Engineer: What is the target, and what are we starting from?

Analyst: The target is an aminotransferase class I/classII large domain-containing protein from a Deltaproteobacteria bacterium, and the sequence shown may be only one domain of it. Enzymes of this class typically use a vitamin B6-derived cofactor to move amino groups between molecules.

Target sequence: MQQILPSMGQATVDVSIYQKLRDRFYEMLTGLGFEVVLPQGAFYLFPKSPEADDVAFVRRAQQERILLVPGSGFGGPGHFRISICCSEEDIERSRPGFEKLADHYGLRK

Engineer: The binder is an antibody Fv, with VH and VL each numbered sequentially from its own first residue.

Starting design: VH: EVQLVESGGGLVQPGGSLRLSCAASGFDFLFSQMHWVRQAPGKGLEWVASIKPLIGETSYADSVKGRFTISADTSKNTAYLQMNSLRAEDTAVYYCARSKASILVGDNYFDYWGQGTLVTVSS VL: DIQMTQSPSSLSASVGDRVTITCRASQSIDDLLAWYQQKPGKAPKLLIYSADELQSGVPSRFSGSRSGTDFTLTISSLQPEDFATYYCQQYDPFYETWTFGQGTKVEIK

The two are predicted to dock like this:
């Protein structure tokens, strides 16, 4: 447990904060039917794109107001990247967009 | 109240170095994206560099790649711009600006700006 | 690289005039465009985001619109405090850059 001066909580990034956000994204995406490999030690998720053209998928996600990065630029074609850099509130605000994407690609049962 | 306060500007010779600071308050620095934007005298705005403090992701304009380094200290809620190999064309007012670091497209505009700090590169 | 072409570079108008400023993106940026106002010696101030959304505290005489890759800032009735330079900016994260237009200086006739 880190000990900090009176302002320590807001100034020091705790690994558990990151892990909580990562786990929340992971549960949301897998619950919607996305294939997600949970990378160890990475500050991002790298799900499989529901279509082979990951750039096209990322552009469709943008139509649903979801910011993703295509895997093609990072040595992972057919995948997309989510940087774990936003608040829990913003993760939940993204849920409707991910639901529409999952429905479009027939990922939900 | 959101505040961004730049400091560290001054006069420097070509080939020299300078470090700018942007002290932030009034918002959640960890879930933000911080930007440096410069404006040469009498000219328009030019984006320089950006960082997401939580994860350390950075991006740079082609005009400064390899010479400038953006960084953040989350314990001080401060972003930095280390400027090396300075040239006369780097003379500008340097503004820091903020956006949300959001999974949602459409939140990434620069909603708050600092007052700017002047960097002059001259013999 | 995405280019933002802003026009005109300057204009003269009288108080009460309707003023329009245009900005064209060289590639699709969806609605990911902001407008800023900058007065001499001051930092830029956000006016419009998402092409047509008015920032809190900005007077309702300001509005934005989009047609494809063409964007317009309109001031419905110019006021003395509106003499400034206006910039458009694309913020589409797909391009991983933040591009400003050249600016439009609005002067009193």
């Amino acid at each position: 447990m880190q000990q900090i001066l009176p302002s320590m909580g807001q100034a020091t990034v705790d690994v558990s904060i990151y892990q909580k956000l990562r786990d929340r994204f992971y549960e949301m995406l897998t619950g919607l039917g996305f294939e997600v490999v949970l990378p160890q030690g990475a500050f991002y998720l790298f799900p499989k794109s529901p279509e082979a053209d990951d750039v096209a998928f990322v552009r469709r996600a943008q139509q649903e107001r979801i910011l993703l990065v295509p895997g093609s630029g990072f040595g992972g074609p057919g995948h997309f990247r989510i940087s774990i850099c936003c608040s829990e509130e913003d993760i939940e605000r993204s849920r409707p967009g991910f639901e529409k994407l999952a429905d479009h690609y027939g990922l939900r049962k | 109240e959101v505040q961004l306060v730049e400091s560290g500007g001054g006069l420097v010779q070509p080939g020299g170095s300078l470090r700018l600071s942007c002290a932030a308050s009034g918002f959640d620095f960890l879930f933000s994206q911080m930007h440096w934007v410069r404006q040469a005298p009498g000219k328009g705005l030019e984006w320089v560099a950006s960082i997401k403090p939580l994860i350390g992701e950075t991006s740079y304009a082609d005009s400064v790649k390899g010479r400038f380094t953006i960084s953040a200290d989350t314990s001080k809620n401060t972003a930095y711009l280390q400027m090396n190999s300075l040239r006369a064309e780097d003379t500008a007012v340097y503004y820091c600006a903020r956006s949300k670091a959001s999974i949602l497209v459409g939140d990434n505009y620069f909603d708050y700006w600092g007052q700017g700090t002047l960097v002059t590169v001259s013999s | 690289d995405i280019q933002m072409t802003q026009s005109p570079s300057s204009l003269s108008a009288s108080v009460g005039d309707r003023v329009t400023i245009t900005c064209r993106a060289s590639q699709s940026i969806d609605d990911l465009l902001a407008w800023y106002q900058q007065k001499p010696g001051k930092a830029p101030k956000l006016l419009i985001y998402s092409a047509d959304e008015l920032q809190s505290g900005v007077p309702s005489r300001f509005s934005g619109s989009r047609s494809g890759t063409d964007f317009t800032l309109t001031i419905s009735s110019l006021q003395p405090e509106d003499f400034a330079t206006y910039y458009c900016q694309q913020y589409d994260p797909f391009y991983e850059t933040w591009t400003f237009g050249q600016g439009t200086k609005v002067e009193i006739k």

Analyst: Everything we discuss is computed, poses and outcomes alike: a model's judgement of the interface decides each result, and no assay is involved.

Engineer: What does the site look like?

Analyst: It mixes greasy and charged surface. L21, F25, I82, L67, C85 and F98 offer hydrophobic contact. R59, R65, R81 and R93 are positive, while E89 and D90 are negative. In the starting model, VH covers most of the greasy part and the 81–94 stretch, and VL sits nearer R59, R65 and L67.

Engineer: First round, two changes in CDR-H3. Should VH K100R + I103L be considered a gain-of-binding variant?

Analyst: No, predicted binding is neutral, so the baseline stays. K100 pairs with the target's D90 and lies close to R93, and R100 does the same. I103 packs on F25, I82, C86 and F98. L103 keeps F25 and I82, adds S94, and retains the backbone hydrogen bond with L67. Both swaps preserve the character of the side chain, which probably explains the small effect.

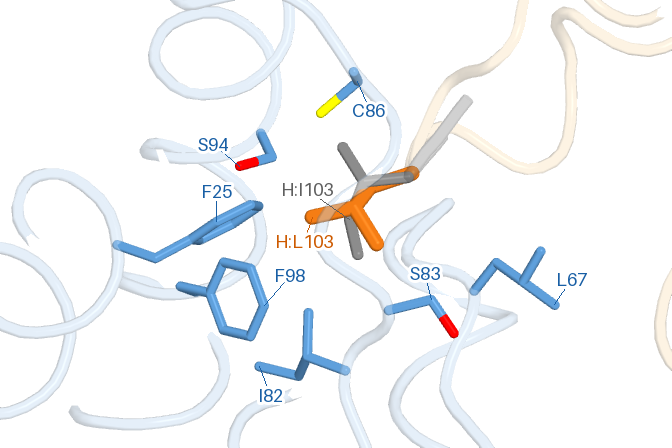
VH I103L, with the old side chain in gray, the new one in orange and target residues including F25, L67, I82 and F98 in blue. Only one of the repeated predictions is pictured each time, with dashes for its possible hydrogen bonds; a bond that most other predictions lack is treated as absent in the text.

Engineer: Next, CDR-H1 and CDR-L3 together. Could you give me your verdict on VH F31Y + VL D92N: a help, a hindrance, or neither?

Analyst: Neither, really, by the prediction, and the baseline is unchanged. F31 packs on L21, C86 and S87; Y31 keeps the last two but loses L21. D92 has a salt bridge with R59 and a hydrogen bond to Q62, and N92 holds neither steadily. Losing the negative charge plausibly removes the pull on R59, yet the pair comes out level, so that bridge may matter little here.

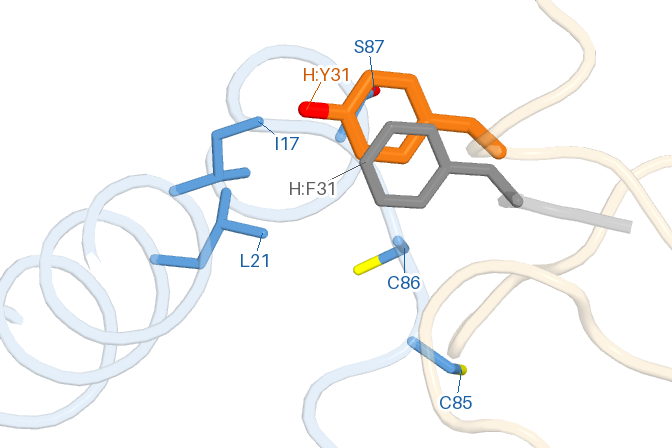
VH F31Y beside target residues I17, L21, C85, C86 and S87.

Engineer: Would you keep VH G106E + VL F94L or drop it?

Analyst: Keep it; predicted binding improves by a large margin, and both changes enter the baseline. G106 makes almost no contact, whereas E106 forms a salt bridge with the target's R93. In VL, F94 packs on V55 and R59, while L94 packs on P70 instead, and Y91 now reaches L67. A new negative charge facing an arginine is a likely contributor, but the two changes came together, so neither can claim the gain.

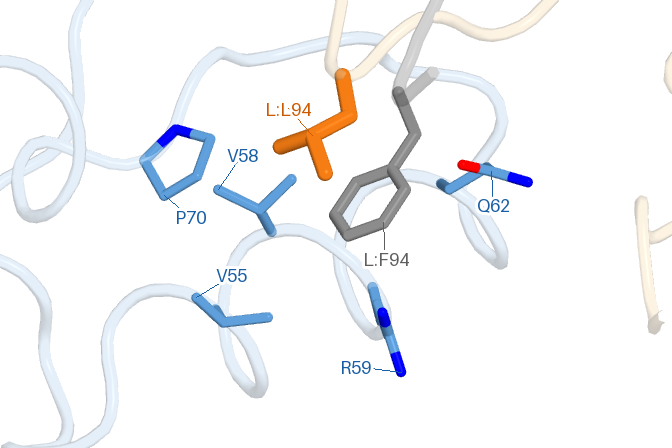
VL F94L beside target residues V55, V58, R59, Q62 and P70.

Engineer: Say we engineered VH K100R + I103L into this new baseline. Gain, loss, or no real change?

Analyst: A gain, by prediction, and a plain one. Both changes are carried forward. R100 now pairs with E89 as well as D90, and S102 beside it packs on D90. L103 holds F25, I82 and F98 but gives up I66, C86 and S94. The extra acidic partner may help. The same pair was level in the starting design, so its value seems to depend on the surrounding interface.

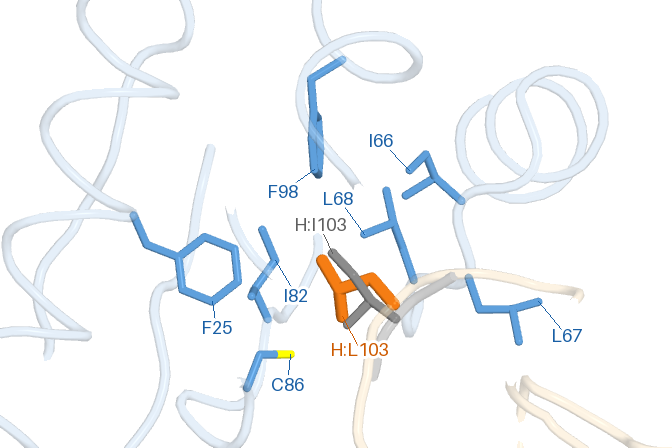
VH I103L in the new baseline, beside target residues including F25, I66, L67, I82 and F98.

Engineer: Should VH F31G + R100Y be considered a gain-of-binding variant?

Analyst: No, it is predicted to lose binding badly, and the baseline stands. F31 covers L21, C86 and S87, and R100 pairs with E89 and D90. With both replaced, the model finds no pose it trusts, so there are no new contacts to read. Glycine has no side chain to cover the greasy patch and tyrosine has no positive charge for the acids, which probably hurts, though the shares can't be separated.

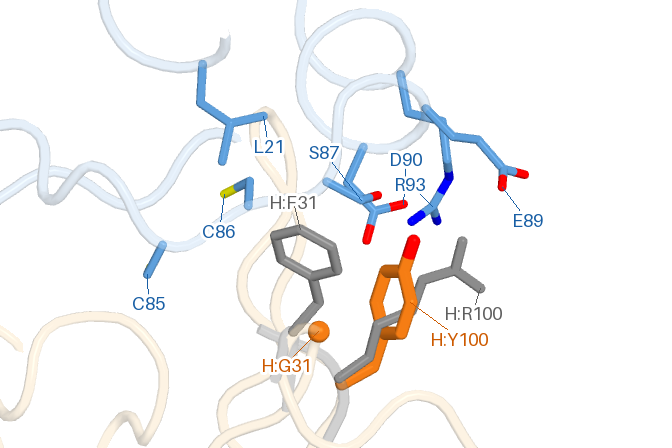
VH F31G + R100Y laid onto the earlier design's pose, beside target residues including L21, C86, E89 and D90.

Engineer: Could you give me your verdict on VH A101G + VL D30T, in CDR-H3 and CDR-L1?

Analyst: Neither a help nor a hindrance, as predicted; the baseline holds. A101 packs on C85, and G101 only grazes it. D30 has little contact, while T30 packs on Q62 and hydrogen-bonds to it. A small loss in VH and a small gain in VL may offset each other.

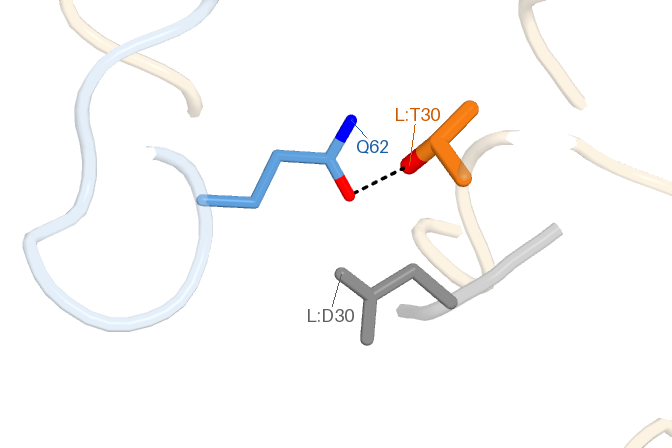
VL D30T beside target residue Q62, with the old binder laid onto the new pose.

Engineer: Would you keep VH F31L + S102D or drop it?

Analyst: Drop it; predicted binding suffers severely. L31 still packs on C86 and S87 and adds C85, but loses L21. S102 packs on the target's D90, and D102 leaves that contact. A likely problem is a second negative charge brought near D90. Elsewhere, K52 and I55 let go of C85. The pair doesn't show how much of the damage comes from losing the aromatic ring at 31.

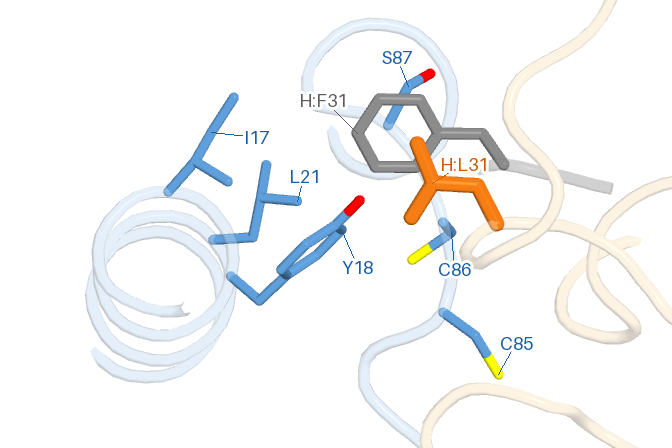
VH F31L beside target residues I17, Y18, L21, C85, C86 and S87.

Engineer: Say we engineered VH I51T + L54A into CDR-H2. Gain, loss, or no real change?

Analyst: A loss, the model expects, so the baseline remains. Residue 51 has no steady target contact before or after. L54 packs on V13 and C85. A54 keeps C85 and gains Y18, including a hydrogen bond from its own backbone, but no longer reaches V13. The smaller side chain probably fills the greasy pocket less well.

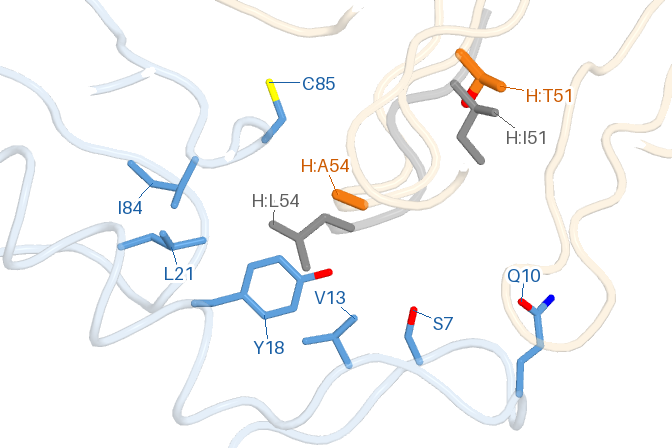
VH I51T + L54A beside target residues including V13, Y18, L21, I84 and C85.

Engineer: Should VH P53I + N108H be considered a gain-of-binding variant?

Analyst: No, predicted binding is neutral, and the baseline stays. Residue 53 touches nothing steadily as proline or as isoleucine. Residue 108 packs on L67 as asparagine and as histidine. With the contacts at both positions essentially unchanged, a level result is unsurprising.

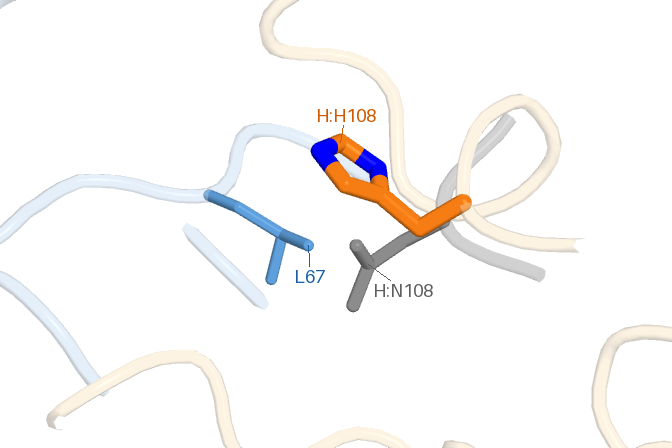
VH N108H beside target residue L67.

Engineer: Could you give me your verdict on VH L104D + VL D31Y?

Analyst: Neither, really: the prediction is level and the baseline is kept. L104 packs on R93 and S94, while D104 forms salt bridges with R65 and R93. Meanwhile VL D31 gives up its own bridge to R65, since Y31 has no steady contact. One acid leaves R65 as another arrives, so the charges may roughly balance. The pose also shifts, which makes a residue-by-residue reading less certain.

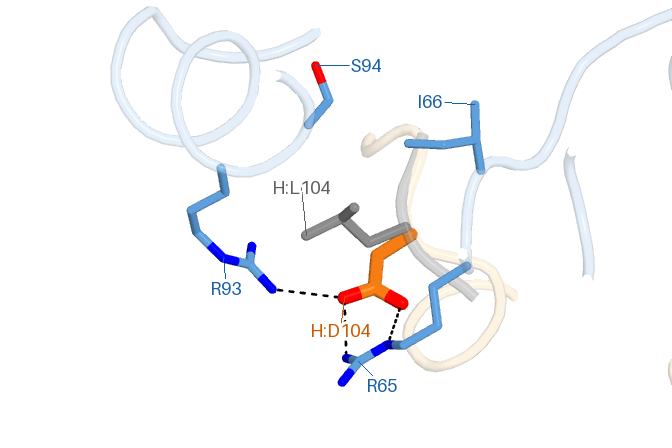
VH L104D beside target residues R65, I66, R93 and S94.

Engineer: Would you keep VH F31Y + L103F or drop it?

Analyst: Drop it; binding is predicted to weaken, and the baseline stands. Y31 again keeps C86 and S87 without L21. F103 packs on F25, I82 and C86 and keeps the backbone bond with L67, but loses F98. VL E96 also loses its salt bridge with R81. F31Y was level in its earlier pairing, so the bulkier ring at 103 is a reasonable suspect, though not an isolated one.

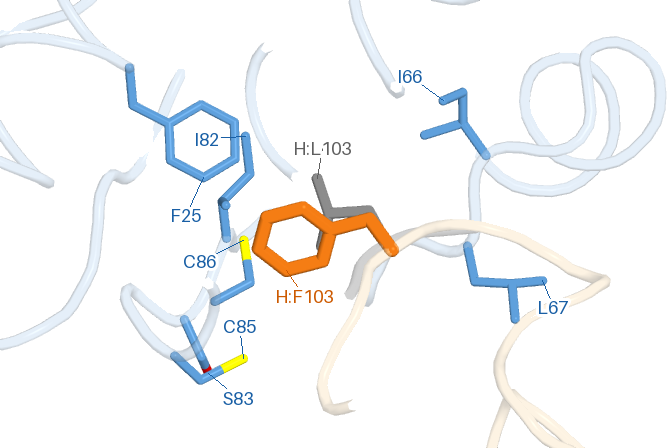
VH L103F beside target residues including F25, L67, I82, C85 and C86.

Engineer: Say we engineered VH E57Y + S102N. Gain, loss, or no real change?

Analyst: A loss, by prediction; the baseline is retained. E57 has a salt bridge with R81 and a hydrogen bond to S83. Y57 has neither and packs on P6 instead. N102 drops the contact with D90. Tyrosine can't replace the negative charge opposite R81, a likely part of the cost. The pose shifts too, and L103 loses I82 and F98.

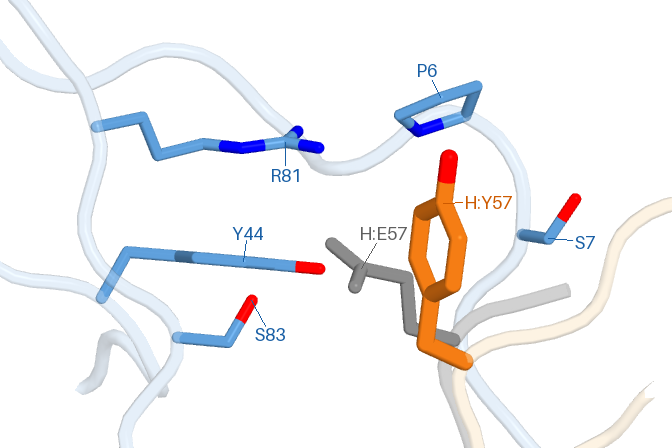
VH E57Y beside target residues P6, S7, Y44, R81 and S83.

Engineer: Should VH V105I + VL L94E be considered a gain-of-binding variant?

Analyst: No, it is predicted to lose binding heavily, and the baseline stays. V105 packs on R65 and L67 and shares a backbone hydrogen bond with R65, while L94 packs on P70. The model gives no trustworthy pose for the variant. A charged glutamate is a poor substitute for leucine against proline, which may explain part of it, but V105I could contribute as well.

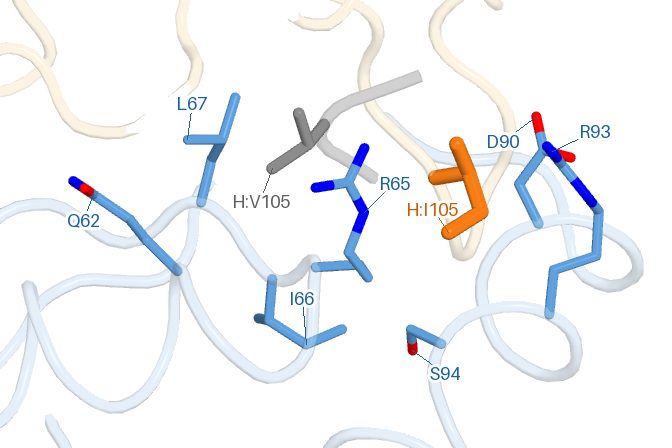
VH V105I laid onto the earlier design's pose, beside target residues including Q62, R65, I66 and L67.

Engineer: Could you give me your verdict on VH L54W + G56F?

Analyst: A hindrance, by prediction, so the baseline is unchanged. Yet contacts increase: W54 keeps V13 and C85, adds I17, Y18 and L21, and hydrogen-bonds to the backbone of I84. F56 packs on M8, A11 and V13, where G56 touches nothing. The contacts don't explain the loss. Two large rings may simply be costly to fit.

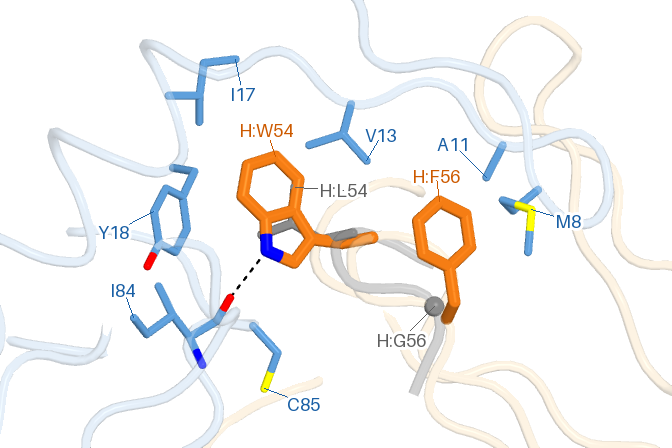
VH L54W + G56F beside target residues including M8, A11, V13, Y18 and C85.

Engineer: Would you keep VH A101I + V105Y or drop it?

Analyst: Drop it; predicted binding declines, and the baseline stands. I101 packs on C85 just as A101 does. Y105 keeps R65, L67 and the backbone bond, and adds Q62. However, N108 loses L67. Added bulk may disturb the loop, but the local contacts alone don't account for the result.

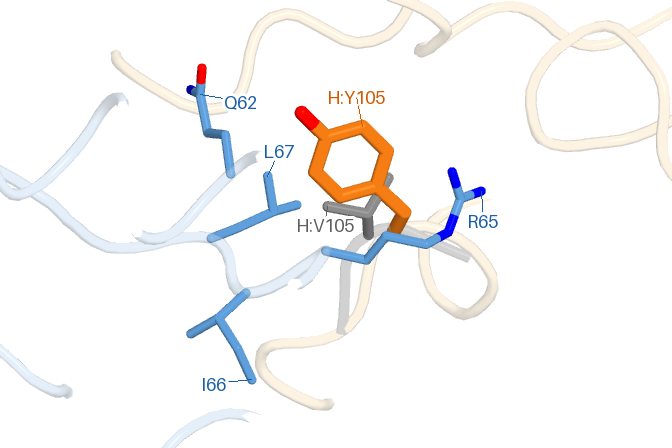
VH V105Y beside target residues Q62, R65, I66 and L67.

Engineer: Which design is best overall, then?

Analyst: The baseline from the second K100R + I103L round. It carries VH K100R, I103L and G106E with VL F94L, and is predicted to be far better than the start.

Final design: VH: EVQLVESGGGLVQPGGSLRLSCAASGFDFLFSQMHWVRQAPGKGLEWVASIKPLIGETSYADSVKGRFTISADTSKNTAYLQMNSLRAEDTAVYYCARSRASLLVEDNYFDYWGQGTLVTVSS VL: DIQMTQSPSSLSASVGDRVTITCRASQSIDDLLAWYQQKPGKAPKLLIYSADELQSGVPSRFSGSRSGTDFTLTISSLQPEDFATYYCQQYDPLYETWTFGQGTKVEIK

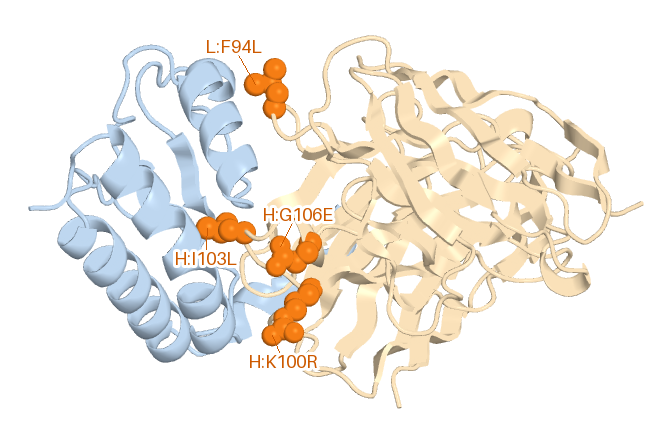
The whole final complex, target in pale blue and binder in pale orange, with the side chains that differ from the start as orange spheres.

Engineer: What does this target want from a binder?

Analyst: The predictions favor a greasy core ringed by matched charges. In VH, position 31 favors phenylalanine over L21, C86 and S87: tyrosine was level in one pair and worse in another, while glycine and leucine sat in pairs that fell far. Position 54 favors a mid-sized greasy residue, since alanine and tryptophan both appeared in losing pairs. Position 103 suits leucine against F25, I82 and F98.

Engineer: And the charges?

Analyst: Put a positive side chain at VH 100, facing E89 and D90, and negative ones at VH 57 and 106, facing R81 and R93. The support at 106 comes from a paired change. Avoid adding negative charge at VH 102, near D90; even asparagine there came in a losing pair.

Engineer: Where should we be careful, and where is there room?

Analyst: Keep VH 105 as valine, and VL 94 small and greasy against P70, though the evidence at both comes from pairs. VH 101 seems to prefer staying small. VH 53, 104 and 108 and VL 30 and 31 look more tolerant, at least in the pairs tried. Above all, more contact doesn't guarantee a better prediction, and a change that does nothing in one background may help in another.